# Design review: a minibinder for Flavobacterium protein disulfide-isomerase

The target is protein disulfide-isomerase from Flavobacterium, possibly a single domain of it.

Target sequence: MIKKLLLSLSLLFIMSMHSQVVNWNNDISTAITASNKDKKPMLILFTDSNTSKGALNAQILNTLDFALWSRDNVILVKLDLTDDSSNEYLTRNLSLKKAFGVQELPEICFSKAGIRKEKITYQLIGKTGYKPGGVKSWITDATEILNRQQE

Starting binder: HLTPEELEERRRRNRERYITVDPIEIFHEVLVQLIAQLEASPDAGTPAGQRRLALYREFLARAEAKMAAGIEHWGDGDDPDWDDDDYLPLEPQ

A model of the two together, with the target as the first chain:
Amino acid sequence: MIKKLLLSLSLLFIMSMHSQVVNWNNDISTAITASNKDKKPMLILFTDSNTSKGALNAQILNTLDFALWSRDNVILVKLDLTDDSSNEYLTRNLSLKKAFGVQELPEICFSKAGIRKEKITYQLIGKTGYKPGGVKSWITDATEILNRQQE
Amino acid sequence: HLTPEELEERRRRNRERYITVDPIEIFHEVLVQLIAQLEASPDAGTPAGQRRLALYREFLARAEAKMAAGIEHWGDGDDPDWDDDDYLPLEPQ
């Protein structure tokens, strides 16, 4: 009885952790809409197939700490710049990379979006990327960037 | 009250912080989604929600007319005098 209950609680806990896996939007339009529905800024990751396996992804983005923090603080969108015929958003993602002034991949932009003079306008809050020191330190720095958004 | 030098520095900072990349296709896709969200919410029944719906529908019609005319996007460099008062948040408070 007690052993079966503990196994059931363990399985429920594992399922709950899997339900907290990060969900990356692959399209900026969906991210803008979700950002405004949830009243959260966007975390915009510019990346490609060559850089997606690097330290930012392995040490920060694929961690449980990032998953929990991001769920509560941002809308995630991954703008894939892989030059591949299956990448249906390549042209618009290249335009966004140029507009946000992203020089090297991977890079993260924190941004809100709105309408000004009948166009989508992004309010850039700040930029970041990989830095050593572990995910908790990274989250502290990212949170500080987000807290400057009213300046 | 800002001096002319302080006003120009604020405008320069705003030009650096605000990005107006607008393929009309993105604008159109966002408007379609915003209209659907607002129509499905309790806010649709309020006077403010109805005003917002009317505005989004007007923007959608303009975007569709531009797309029908073959216009794909507009440049981001034709508005040097950015002003925060022109900014419309996509969701009302």

All structures and binding effects here are model predictions, so experiments could tell a different story.

## 1. Glu25 to Ala, Asp86 to Glu

Our model suggests that Glu25 to Ala with Asp86 to Glu leaves recognition of the target about the same, so the starting design remains the reference. In the binder's second helix, position 25 gives up a salt bridge to target Arg92. In its long C-terminal loop, position 86 gives up one to target Arg116. Neither pairing appears essential.

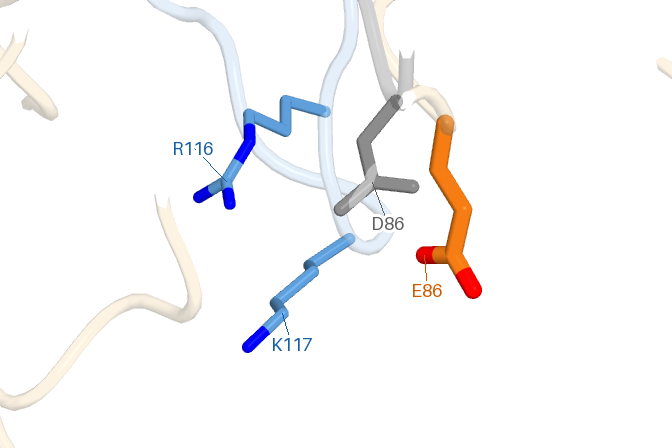
Asp86 to Glu near target Arg116 and Lys117, with the old side chain gray, the new one orange and target residues blue. In every panel, a dashed line is a polar contact in that particular model; the text counts only contacts that most of the models share.

## 2. Ile26 to Leu, Ala48 to Glu, Leu90 to Phe

With Ile26 to Leu, Ala48 to Glu and Leu90 to Phe in place, predicted binding is stronger, and this variant becomes the reference. Leu26, in the second helix, keeps target Ile28 and Arg92 and adds Ser29. In the long loop, Phe90 extends to target Ile32 and Ile120 and gains a backbone hydrogen bond with Ala113. Position 48, in the third helix, stays off the interface. Fuller hydrophobic packing may explain the gain, though no edit is tested alone.

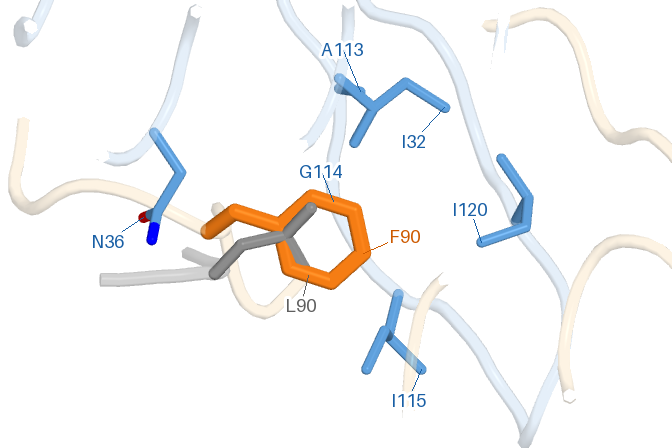
Leu90 to Phe among target Ile32, Asn36, Ala113, Gly114, Ile115 and Ile120.

## 3. Leu26 to Phe, Glu29 to Ile, Asp79 to Phe

Put simply, Leu26 to Phe, Glu29 to Ile and Asp79 to Phe are expected to make this binder stick far less tightly. Phe26 keeps its packing partners, but nearby Ile29 cannot reproduce glutamate's salt bridge to target Arg92 or hydrogen bond to Ser29. Loop position 79 trades a salt bridge with target Lys117 for packing against Arg116 and Lys119. Removing acids that face basic residues probably contributes.

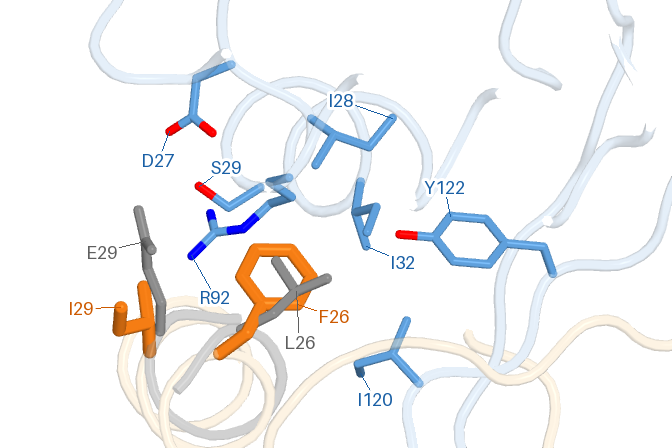
Leu26 to Phe and Glu29 to Ile near target Ile28, Ser29, Ile32 and Arg92.

## 4. Asp22 to Tyr, Asp79 to Ser

The variant with Asp22 to Tyr and Asp79 to Ser shows much poorer predicted binding. Tyr22, just past the binder's strand, still lies against target Lys119, while Ser79 loses the salt bridge to target Lys117. Both edits remove negative charge beside lysines, a plausible cost.

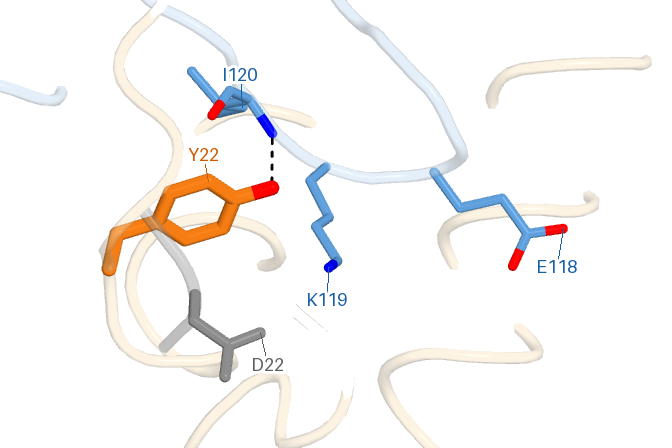
Asp22 to Tyr beside target Glu118, Lys119 and Ile120.

## 5. Pro23 to Asn, Trp82 to Phe

The short version for Pro23 to Asn with Trp82 to Phe: likely better binding, and both edits carry forward into the new reference. Loop position 23 has no lasting target contact before or after. In the long loop, Phe82 stays against target Arg116 but lets go of Thr121. These contacts do not explain the gain.

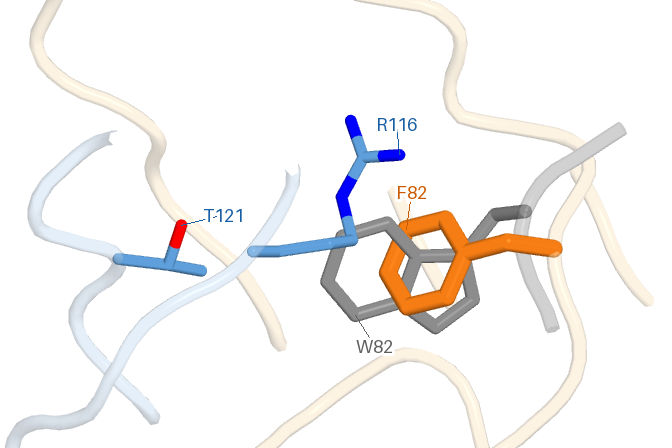
Trp82 to Phe near target Arg116 and Thr121.

## 6. Leu26 to Trp, Phe27 to Gln, Gln37 to His

Our model suggests that Leu26 to Trp, Phe27 to Gln and Gln37 to His, all in the second helix, together hinder recognition. Trp26 leaves target Ile28, Ser29 and Ile120 for Ser95 and Leu96, perhaps because it is too bulky. Gln27 hydrogen-bonds to the target backbone but abandons packing on Ile115. His37 loses hydrogen bonds to target Thr33 and Asn36.

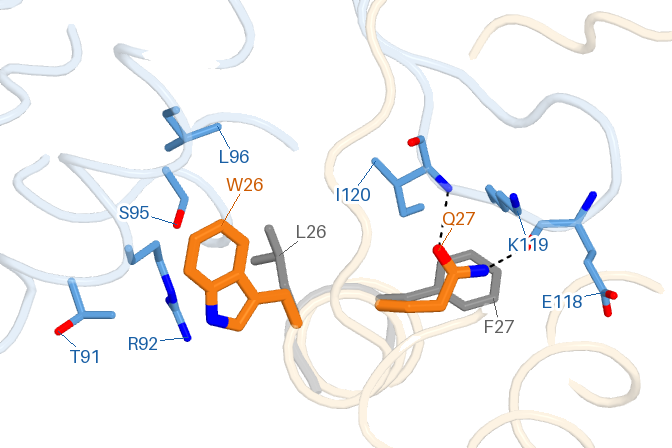
Leu26 to Trp and Phe27 to Gln with target Arg92, Ser95, Leu96, Glu118, Lys119 and Ile120.

## 7. Asp22 to Ser, Asp78 to Val, Phe82 to Ala

With Asp22 to Ser, Asp78 to Val and Phe82 to Ala in place, computed binding is weaker than for the reference. All three loop positions disengage. Position 22 leaves target Lys119, while target Arg116 loses its salt bridge from position 78 and its packing from position 82. The edits seem to leave these long basic side chains poorly supported.

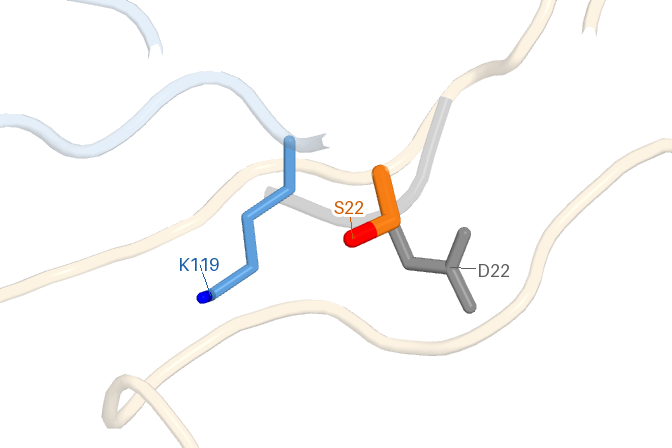
Asp22 to Ser beside target Lys119.

## 8. Leu26 to Ala, Asp78 to Asn

Put simply, Leu26 to Ala with Asp78 to Asn is predicted to loosen the binder's hold. Alanine only grazes the target site that leucine fills, between Ile28, Ser29, Arg92 and Ile120. Asparagine resembles aspartate in shape but lacks its charge, and the salt bridge to target Arg116 disappears. Either loss could matter.

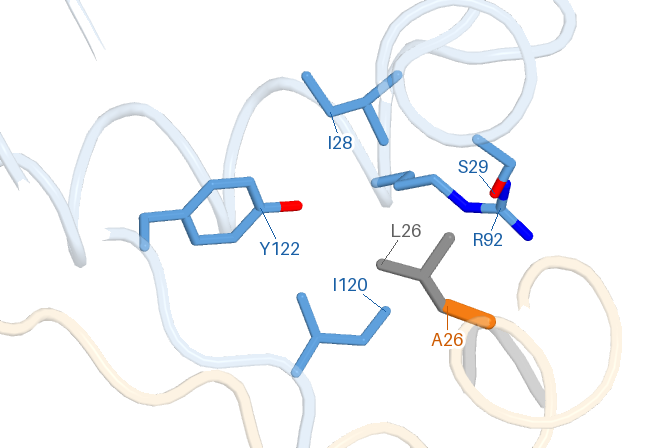
Leu26 to Ala near target Ile28, Ser29, Arg92, Ile120 and Tyr122.

## 9. Phe59 to Tyr, Phe82 to Glu

The variant with Phe59 to Tyr and Phe82 to Glu shows poorer modelled binding. In the third helix, Tyr59 meets target Ile115 and Glu118 as phenylalanine does, with no new hydrogen bond for its hydroxyl. Glu82 exchanges ring packing on target Arg116 for a hydrogen bond from its backbone and contact with Lys117. It forms no salt bridge, so nearby positive charge does not guarantee an acid a partner.

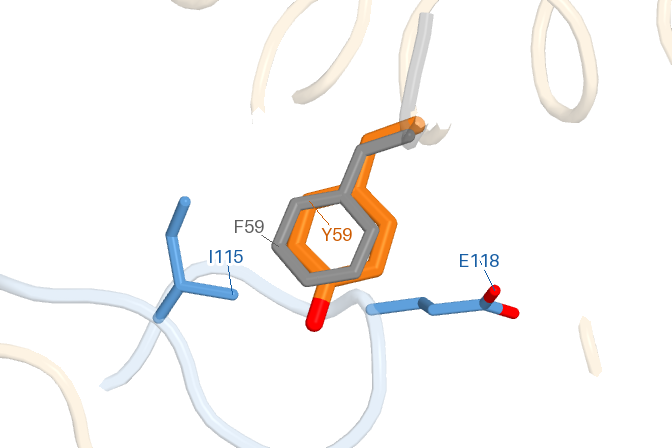
Phe59 to Tyr against target Ile115 and Glu118.

## 10. Asp22 to Glu, Phe59 to Tyr, Asp78 to Asn

The short version for Asp22 to Glu, Phe59 to Tyr and Asp78 to Asn: likely worse binding. The longer Glu22 gains a salt bridge to target Lys119, but binder Asp76 loses its own, suggesting that the acids compete. Tyr59 keeps the same partners, and Asn78 again releases target Arg116. Binder Trp74 also loses contact with target Glu118.

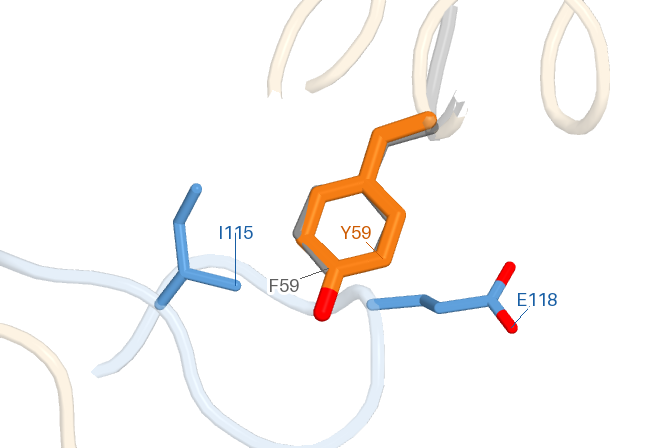
Phe59 to Tyr next to target Ile115 and Glu118.

## 11. Val21 to Ala, Asp22 to Glu, Asp76 to Pro

Our model suggests that Val21 to Ala, Asp22 to Glu and Asp76 to Pro together hinder recognition. In the binder's strand, Ala21 loses valine's backbone hydrogen bond to target Ile120 and most of its packing on Tyr122. Glu22 bridges to target Lys119, but loop residue Pro76 cannot. With that bridge merely relocated, weaker strand pairing is a plausible cause.

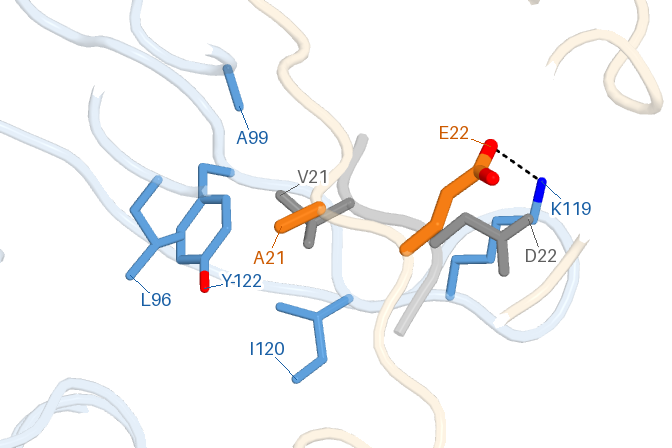
Val21 to Ala and Asp22 to Glu near target Leu96, Lys119, Ile120 and Tyr122.

## 12. Ile19 to Trp, Val21 to Leu, Leu88 to Gln

With Ile19 to Trp, Val21 to Leu and Leu88 to Gln in place, predicted binding is far weaker. Trp19 retains target Ala99, Phe100, Tyr122 and Leu124, while Leu21 shifts from Tyr122 toward Ser95 and Leu96. Loop residue Gln88 keeps the backbone hydrogen bond to target Ile115. So little lost contact hardly explains the drop, but the strand may prefer its compact, beta-branched residues.

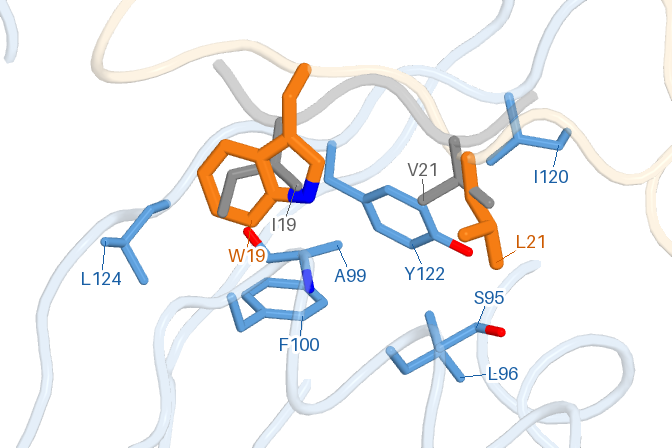
Ile19 to Trp and Val21 to Leu with target Ser95, Leu96, Ala99, Phe100, Tyr122 and Leu124.

## 13. Phe27 to Leu, Phe90 to Leu

Put simply, with Phe27 to Leu and Phe90 to Leu, this binder is expected to stick about as before, and the reference stands. Leu27 keeps target Ile115 and Glu118, swapping Lys119 for Ile120. Leu90 loses target Ile32 but keeps the backbone bond to Ala113. Hydrophobic character seems more important here than aromatic rings, which cautions against crediting Phe90 alone for the gain in variant 2.

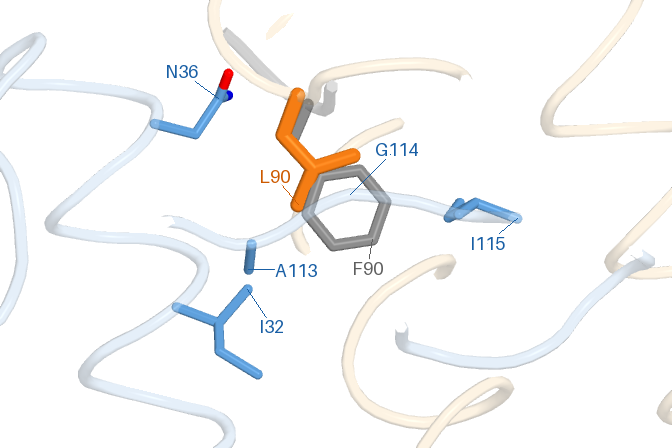
Phe90 to Leu among target Ile32, Asn36, Ala113, Gly114 and Ile115.

## 14. Leu26 to Gln, Tyr56 to Met

The variant with Leu26 to Gln and Tyr56 to Met shows much poorer computed binding. Polar Gln26 retains target Arg92 and Ile120 but loses Ile28 and Ser29. Met56, in the third helix, gives up tyrosine's packing on target Ile115. That contact also vanishes in variant 13 without evident cost, which hints at position 26 without isolating it.

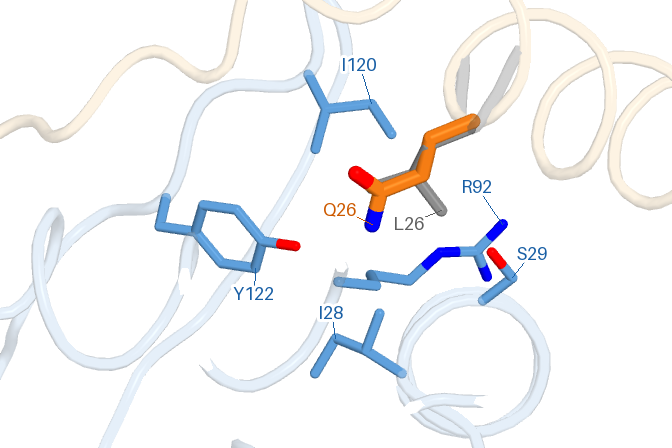
Leu26 to Gln near target Ile28, Ser29, Arg92, Ile120 and Tyr122.

## 15. Phe59 to Tyr, Asp76 to Ile, Phe90 to Leu

The short version for Phe59 to Tyr, Asp76 to Ile and Phe90 to Leu: likely worse binding. Tyr59 keeps its partners, Ile76 forfeits the salt bridge to target Lys119, and Leu90 again loses target Ile32. Since Leu90 is tolerated in variant 13, the lost charge or the added hydroxyl is the likelier cause.

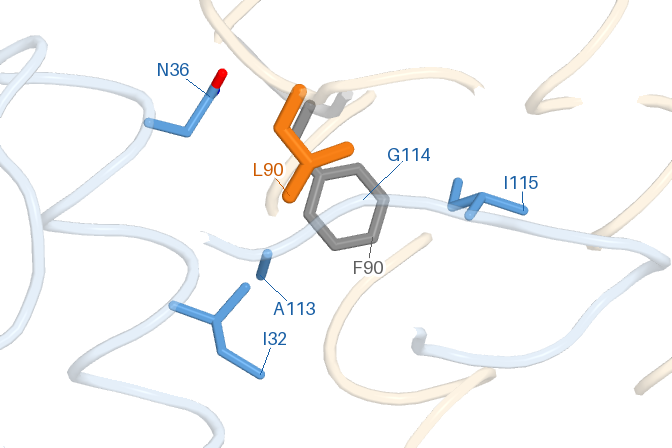
Phe90 to Leu beside target Ile32, Asn36, Ala113, Gly114 and Ile115.

## 16. Glu16 to Phe, Gln37 to Lys, Asp78 to Glu

Our model suggests that Glu16 to Phe, Gln37 to Lys and Asp78 to Glu together greatly hinder recognition. Position 16, in the first helix, loses only a glancing contact with target Leu124. The binder's new Lys37 loses hydrogen bonds to target Thr33 and Asn36 and may be repelled by the target's own Lys37. Glu78 stays acidic yet misses target Arg116, so length appears to matter alongside charge.

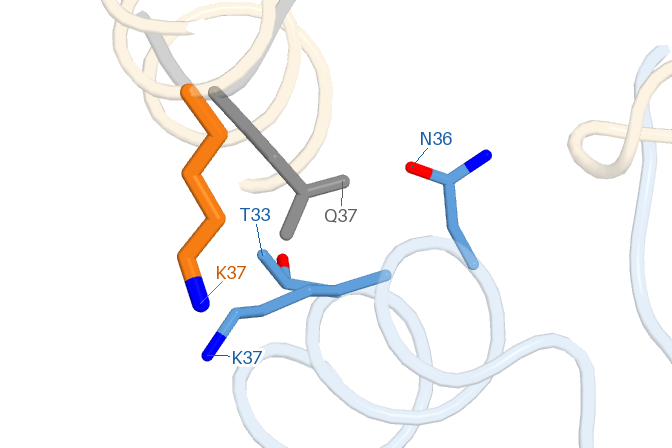
Gln37 to Lys near target Thr33, Asn36 and Lys37.

## The final design and what the target favors

Variant 5 is the best overall, with a confidently modelled interface and much better predicted binding than the start. It carries Pro23 to Asn, Ile26 to Leu, Ala48 to Glu, Trp82 to Phe and Leu90 to Phe.

Final binder: HLTPEELEERRRRNRERYITVDNIELFHEVLVQLIAQLEASPDAGTPEGQRRLALYREFLARAEAKMAAGIEHWGDGDDPDFDDDDYLPFEPQ

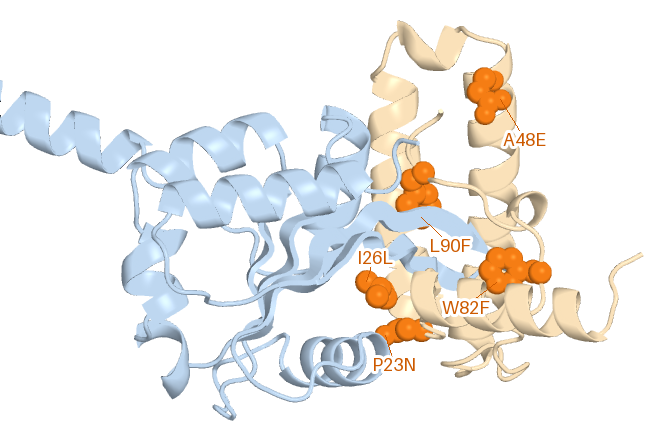
The final complex, with the target pale blue, the binder pale orange and side chains that differ from the start as orange spheres.

Every variant combines edits, so single-position preferences are inferences. The predictions favor a binder strand, Arg17 to Val21, paired with the target strand from Ile120 to Leu124, with beta-branched residues at 19 and 21. Binder positions 88 and 90 add backbone bonds to target Ile115 and Ala113.

They also favor hydrophobic cover for target Ile28, Ile115 and Ile120: leucine at binder position 26, phenylalanine or leucine at 27 and 90, and phenylalanine at 59. Binder Glu29 and Gln37 supply polar contacts to the target's helices. The basic stretch from target Arg116 to Lys119 suits aspartates at binder positions 22, 76 and 78, with Phe82 against Arg116. Binder Asp79 also looks worth keeping, although it has no steady contact in the final model.

The predictions argue against tiny, polar or aromatic residues at binder position 26, bulkier strand residues, tyrosine at 59, lysine at 37, and stripping the loops of their acids.